# Designing a minibinder for ribonucleotide reductase stimulatory protein

Let's begin with a tryptophan. It sits on a helix of our target, the ribonucleotide reductase stimulatory protein from Bacillaceae, and offers its broad ring to an 85-residue minibinder. Every structure and outcome here is computed from predicted interfaces, not measured.

Our target: MKILFDSRTGNVKRFTEKLPFECEQITESSCVDEPYVLLTYTTGFGDLSPRTRQFLESNHRWLVAVAASGNRIWGDRFARSADLIATMYHVPILHKFELSGTATDVAHFIQEVHSIDNTNAKLSTKVGSA

Our starting binder: SIDDAVFKILDNLLAQVDEVEKTGENAAKKIKAIAKAFVKLYFKYEKSMSPELKAKFKKTGERIFDYRSEVHAQQEAEEKKNGNQ

The predicted pose of the binder on its target:
């Protein structure tokens, strides 16, 4: 599974450095034509980063799932960028974590990515062999 | 006016962030407290903000939460070294 991320203050980047996946940071010119998971952050008011918003306008076709960093101080708006993306593009939220995440957050995210890979493999097999 | 009073509170929070950053003492605890005060204030006025006040909240919030992220990164770097030498 391809893992893309957006990071401004380094929290999401440090989270990806703990993963056993190759992770690529999005840029203004990023273009994706294969299935991917997006890791992003939440702006101070529970909104999408401008870079994440712009990227998804052109690249949402292959988005499979999202995860997001936030600040638990926001309560019900914690990591709300994940909720916004899930609503806009009809994808599951794999995980929400605070700042750069804990070992438990990393383990949970890895498990969720493997669950997606297993589901996609079963769907491809089911279409061919059902 | 109510806007003037809230502007003054937001400026005070910014001054507190500047002082915490300058001294470096108990930065994680202090910035967390400042962030909690900011969020409480934001929810109190969220639905009644003028455009000018909304812009001030945005700028103030960015300063507060960016500094909180910086403090966290410093703590994480120190923990990775297994104790400061």

That tryptophan is W74. With the target's I73 and F45, it forms a hydrophobic patch, which the binder meets with its second and third helices. Each variant makes one or more swaps in the best design so far and is compared with that design. Only improvements carry forward.

## Around the tryptophan

We start on helix 2 with F43→Y, where the phenylalanine rests against the target's W74 and R77. Within the binder, this change does not appreciably alter predicted affinity. Tyrosine keeps those contacts and hydrogen-bonds to W74's backbone, perhaps just repaying the cost of taking its hydroxyl out of water.

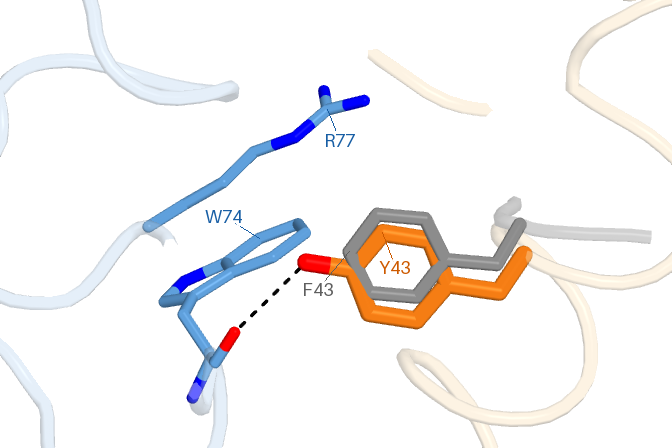
F43→Y beside target W74 and R77, with the old side chain gray, the new one orange and target residues blue. The close-ups each come from a single predicted structure, whose polar contacts are dashed; the text goes by what most predictions agree on, which may be fewer bonds.

Next comes E46→D/F65→L/R68→E. The binder's loop residue E46 pairs with target R77. On helix 3, F65 lies against target N71 and W74, while R68 hydrogen-bonds to N71, touches I73 and pairs with E98. With these swaps, the binder ends up binding far worse in the prediction. D46 keeps its salt bridge, but L65 loses N71, and E68 holds only the hydrogen bond. A missing ring and an acid near target E98 could both contribute.

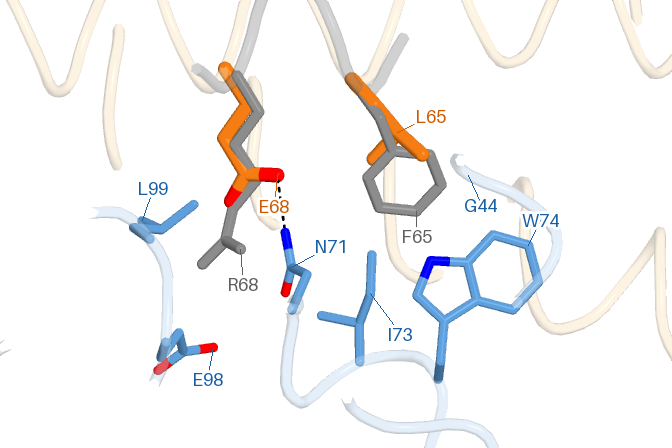
F65→L/R68→E among target N71, I73, W74 and E98.

Now take V39→F, on helix 2, where valine nestles against target I73 and W74. The model says this greatly weakens the interface. It finds no reliable placement for the variant, so we can only suspect that the ring is too bulky.

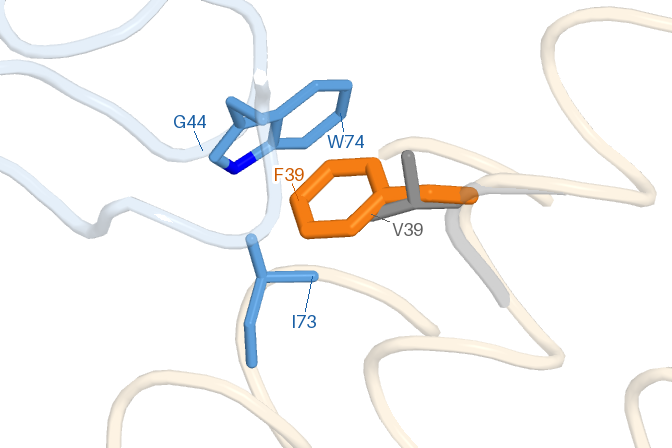
V39→F, laid onto the earlier design's pose, near target G44, I73 and W74.

In V39→F/R68→W/A73→W, that swap comes with others on helix 3. R68 contacts target N71, I73 and E98, and the binder's A73 grazes target R14. Predicted affinity is far lower than for the best design so far. Again the binding arrangement is uncertain. V39→F could account for the drop alone, so we learn little about the tryptophans.

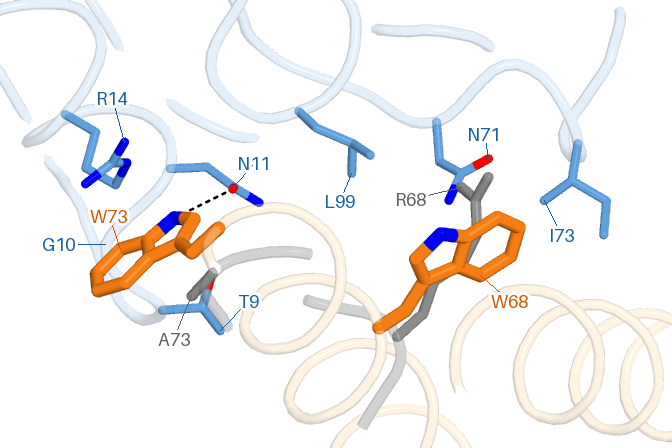
R68→W/A73→W near target R14, N71, I73 and L99.

## Along the polar edge

Consider R68→M/E76→F. Besides that same arginine, it replaces a helix 3 glutamate that forms salt bridges with target R14 and K18 and a hydrogen bond with S100. Following these swaps, the binder is predicted to bind more weakly. M68 retains only target I73, and F76 merely brushes the basic residues. Lost charge pairing is a plausible cause, though we can't divide the blame.

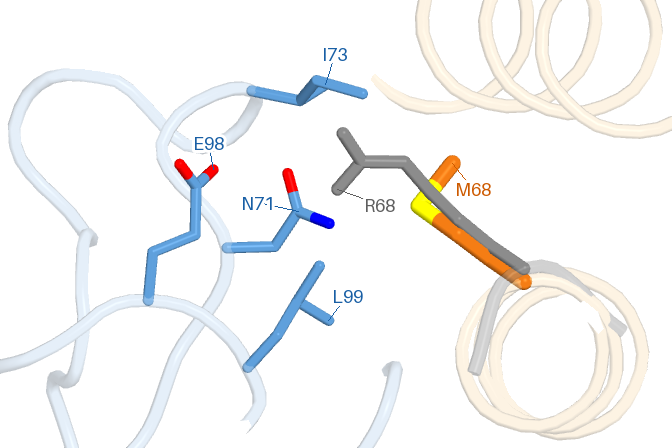
R68→M beside target N71, I73, E98 and L99.

What about K54→Y/S69→D, both on helix 3? K54 hardly reaches target F45, while S69 touches target T9 and hydrogen-bonds to N11. These changes leave the binder's predicted affinity about the same. Y54 settles against F45, D69 adds a hydrogen bond to T9, and binder F65 picks up target G44. The contacts don't explain the absence of a gain.

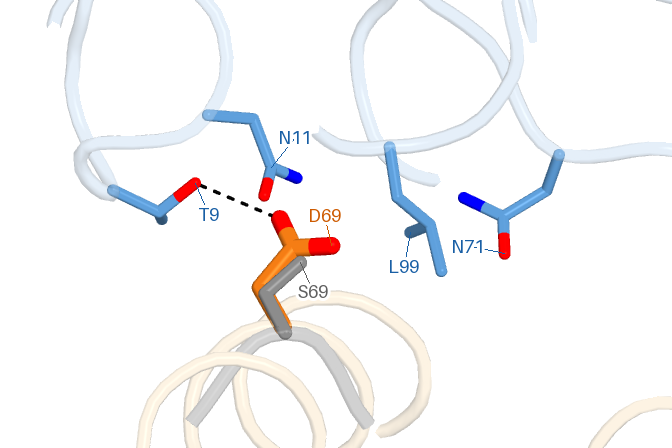
S69→D near target T9, N11, N71 and L99.

Nearby, D66→Y replaces an aspartate that forms a salt bridge with target R8. Here the modelled binder ends up binding worse. Tyrosine lies against R8 and T9, but that contact apparently cannot replace the attraction between opposite charges.

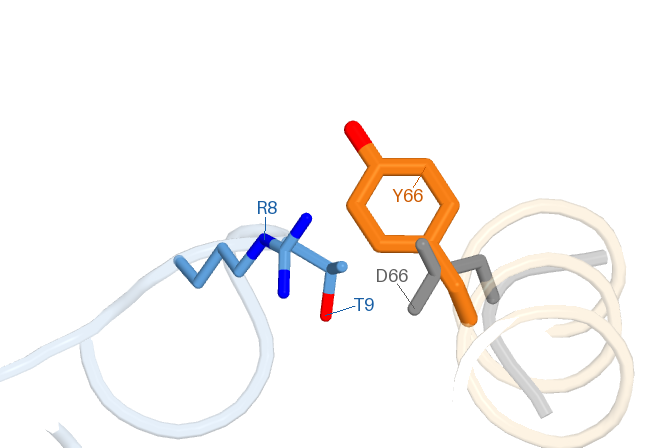
D66→Y beside target R8 and T9.

## The phenylalanine loop and its surroundings

G61→Q puts a side chain on helix 3 where glycine makes no lasting contact with the target. The model says this strengthens the interface. Glutamine reaches the target's loop residues G44 and F45, probably filling empty space, and it may also steady the helix. We carry it forward.

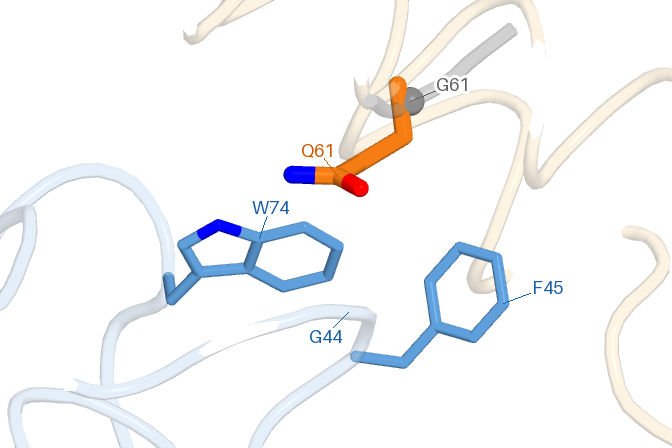
G61→Q near target G44, F45 and W74.

On that background comes K58→G/R68→F. K58, on helix 3, leans on target F45, and R68 still engages target N71, I73 and E98. Against the best design so far, predicted affinity is higher, and both swaps stay. G58 largely lets go of F45, but F68 lies against target I73 and L99, and binder A35 now meets I73. Hydrophobic packing may outweigh the arginine's polar bonds, although neither swap is tested alone.

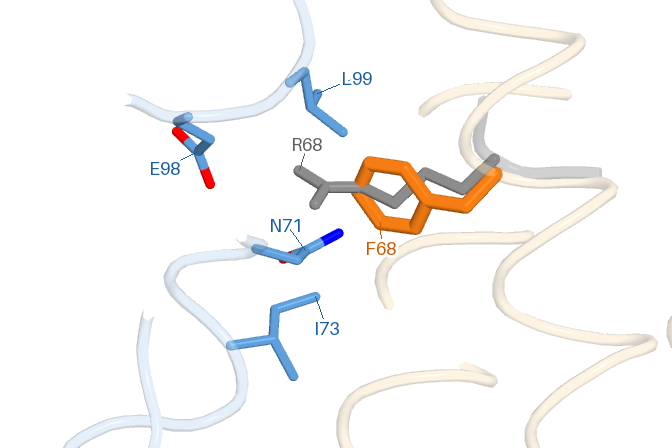
R68→F among target N71, I73, E98 and L99.

Now consider Y42→F/K54→E/F65→I. Y42, on helix 2, touches target F45 and W74 and hydrogen-bonds to R77. K54 skims F45, and F65 covers target N71 and W74. Following these swaps, predicted binding is much weaker. F42 keeps its aromatic neighbours without the hydrogen bond, and E54 remains marginal. I65 only grazes target R8, and binder A35 and F68 lose their hydrophobic contacts. Despite new contacts elsewhere, removing the ring at 65 may unsettle the patch.

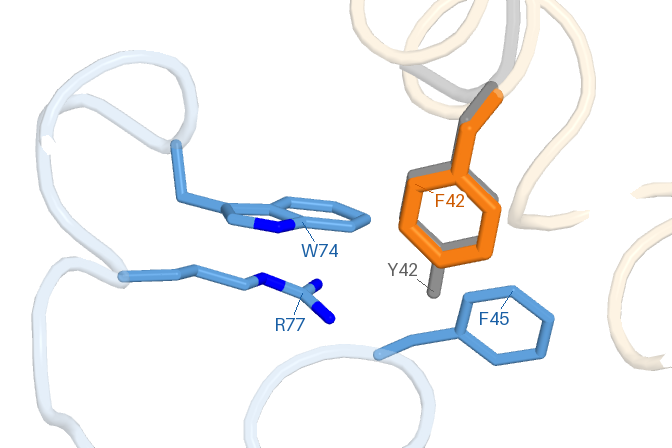
Y42→F beside target F45, W74 and R77.

F57→Q/E76→S changes widely separated parts of helix 3. F57 rests on target F45, while E76 holds target R14, K18 and S100. Together, the changes decrease the binder's predicted affinity. Q57 scarcely reaches F45, and S76 only brushes S100. Binder F38 gains contact with F45, seemingly too little to offset the lost ring and charge.

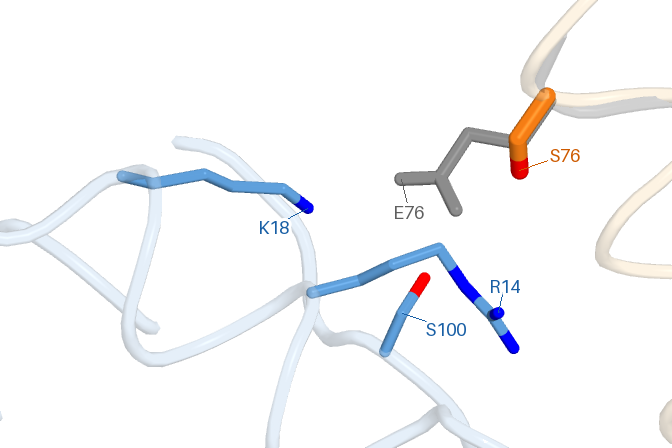
E76→S near target R14, K18 and S100.

With Q61→H, we revisit the glutamine lying against target G44 and F45. This time the binder ends up binding far worse in the model. Histidine hydrogen-bonds to G44's backbone and touches G44 and W74, but it leaves F45, and binder A35 loses target I73. The rigid ring may fit this loop less well than a flexible glutamine.

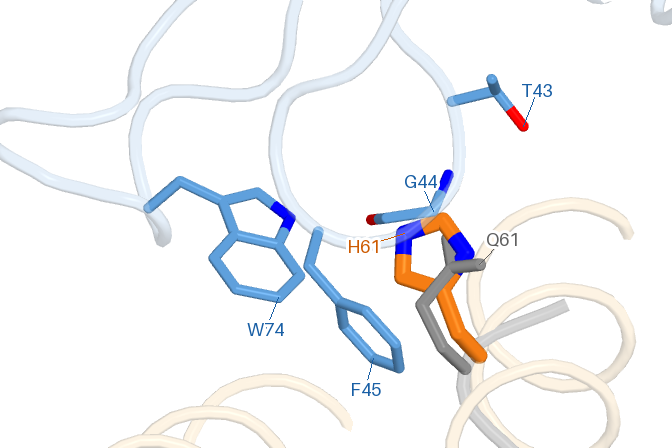
Q61→H among target T43, G44, F45 and W74.

## Across the hydrophobic patch and its rim

Next is Y42→F/S69→D/K81→A. Y42 contacts target F45, W74 and R77, and S69 meets target T9 and N11. K81, late in helix 3, has no regular partner on the target. The model says this combination strengthens the interface, so we keep it. F42 lies against the same neighbours, trading its hydrogen bond to R77 for packing. D69 adds a hydrogen bond to T9, and A81 stays unengaged. The swaps at 42 and 69 each appeared earlier in variants that brought no gain, so the credit belongs to the set.

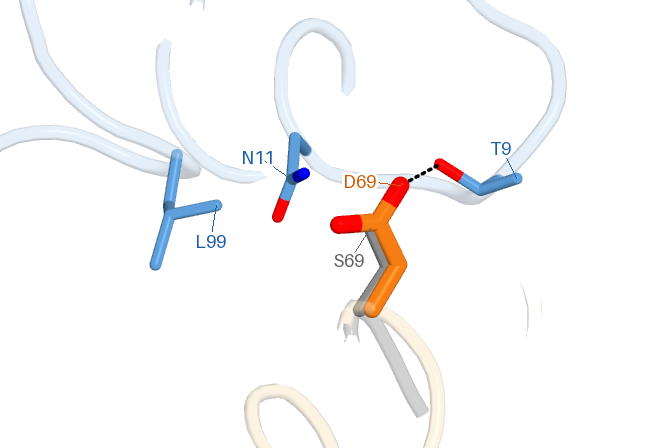
S69→D beside target T9, N11 and L99.

E76→D shortens the acid that reaches target R14, K18 and S100. Predicted affinity is similar to that of the best design so far, and E76 stays. Aspartate loses K18 but keeps the R14 salt bridge and S100 hydrogen bond, suggesting that these are enough.

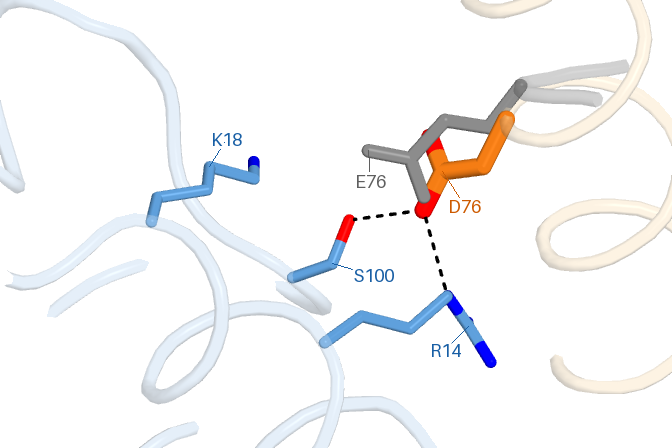
E76→D near target R14, K18 and S100.

Now take F42→G/F68→V/A73→G. F42 sits against target F45, W74 and R77, and F68 against target N71, I73 and L99, while binder A73 skims target R14. Following these swaps, the binder is expected to bind more weakly. Each replacement makes only glancing contact. Binder F43 also loses W74, and K54 and Q61 slip off F45, though F38 reaches it and Q61 bonds to the target backbone. Removing the rings probably leaves hydrophobic surface uncovered.

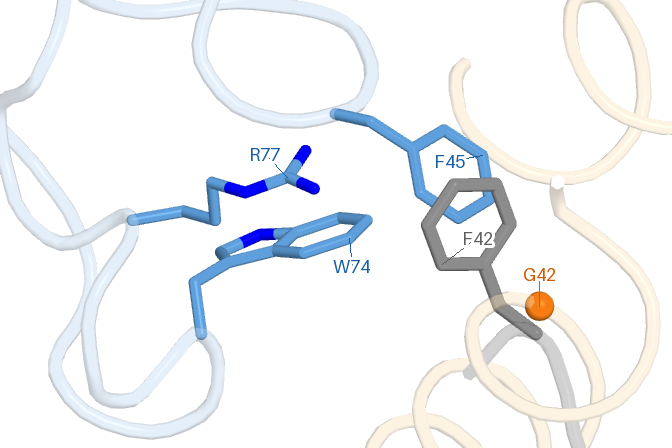
F42→G beside target F45, W74 and R77.

On helix 2, K36→R replaces a lysine lying along target I73. This change makes little difference to the binder's predicted affinity, so K36 stays. Arginine touches the same residue, presumably because either side chain offers a suitable hydrocarbon stem.

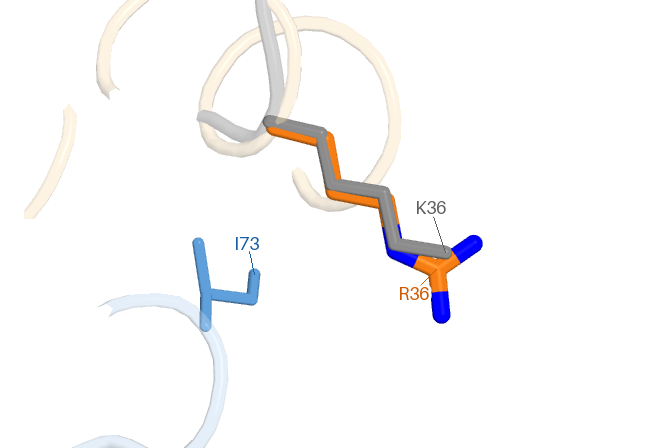
K36→R beside target I73.

In F42→L/F57→S/F65→M, the old residues are all phenylalanines. F42 meets target F45, W74 and R77, F57 meets F45, and F65 meets N71 and W74. As for this variant, it ends up with far worse predicted binding. L42 loses R77, S57 disengages, and M65 trades W74 for target I73. Binder A35 loses I73, while K54 and Q61 lose F45. Flat rings may cover this surface better, though their separate contributions remain unknown.

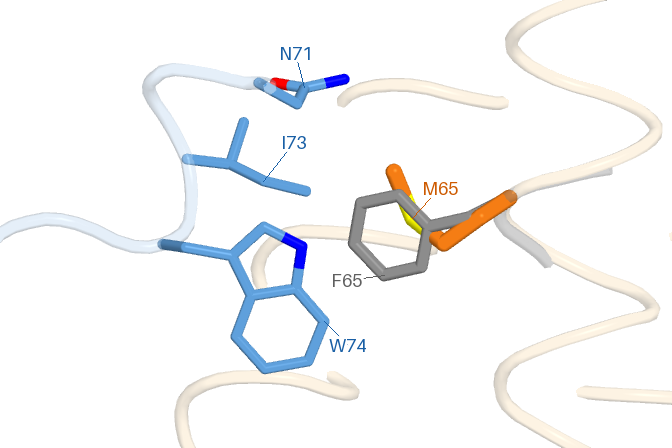
F65→M near target N71, I73 and W74.

## The whole interface

The best design overall carries Y42→F/K58→G/G61→Q/R68→F/S69→D/K81→A. It is predicted to bind far better than the starting binder, with a confidently modelled interface.

Its sequence: SIDDAVFKILDNLLAQVDEVEKTGENAAKKIKAIAKAFVKLFFKYEKSMSPELKAKFGKTQERIFDYFDEVHAQQEAEEKANGNQ

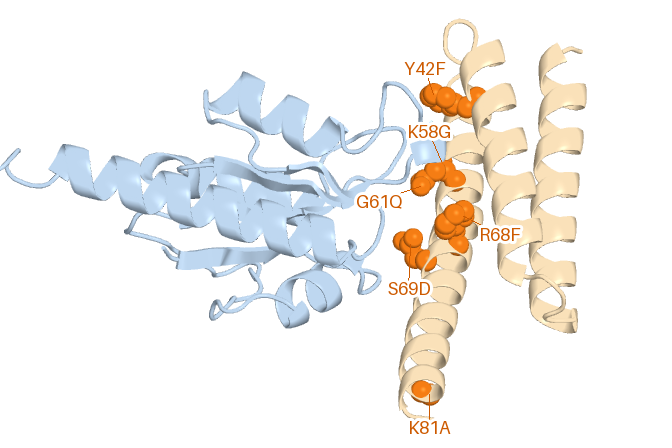
The final complex, with the target pale blue, the binder pale orange and side chains that differ from the start as orange spheres.

So what does this target want? The predictions favor hydrophobic cover over its F45, I73, W74 and L99, supplied by binder phenylalanines at 38, 42, 43, 57, 65 and 68, together with a compact valine at 39. They also favor glutamine at binder position 61, against the target's G44 and F45, the only gain traced to a single swap.

Along the polar edge, they favor acids: binder D66 for target R8, and glutamate or aspartate at 76 for target R14 and S100. Binder D69 suits target T9 and N11, though its own benefit is unproven. Tyrosine is tolerated at binder position 43, as is arginine at 36.

Within the binder, the predictions argue against phenylalanine at 39, histidine at 61 and tyrosine at 66. From combined swaps, they also caution against removing the acid at 76 or the rings at 42, 57, 68 and especially 65, where every replacement comes in a variant predicted to bind far worse.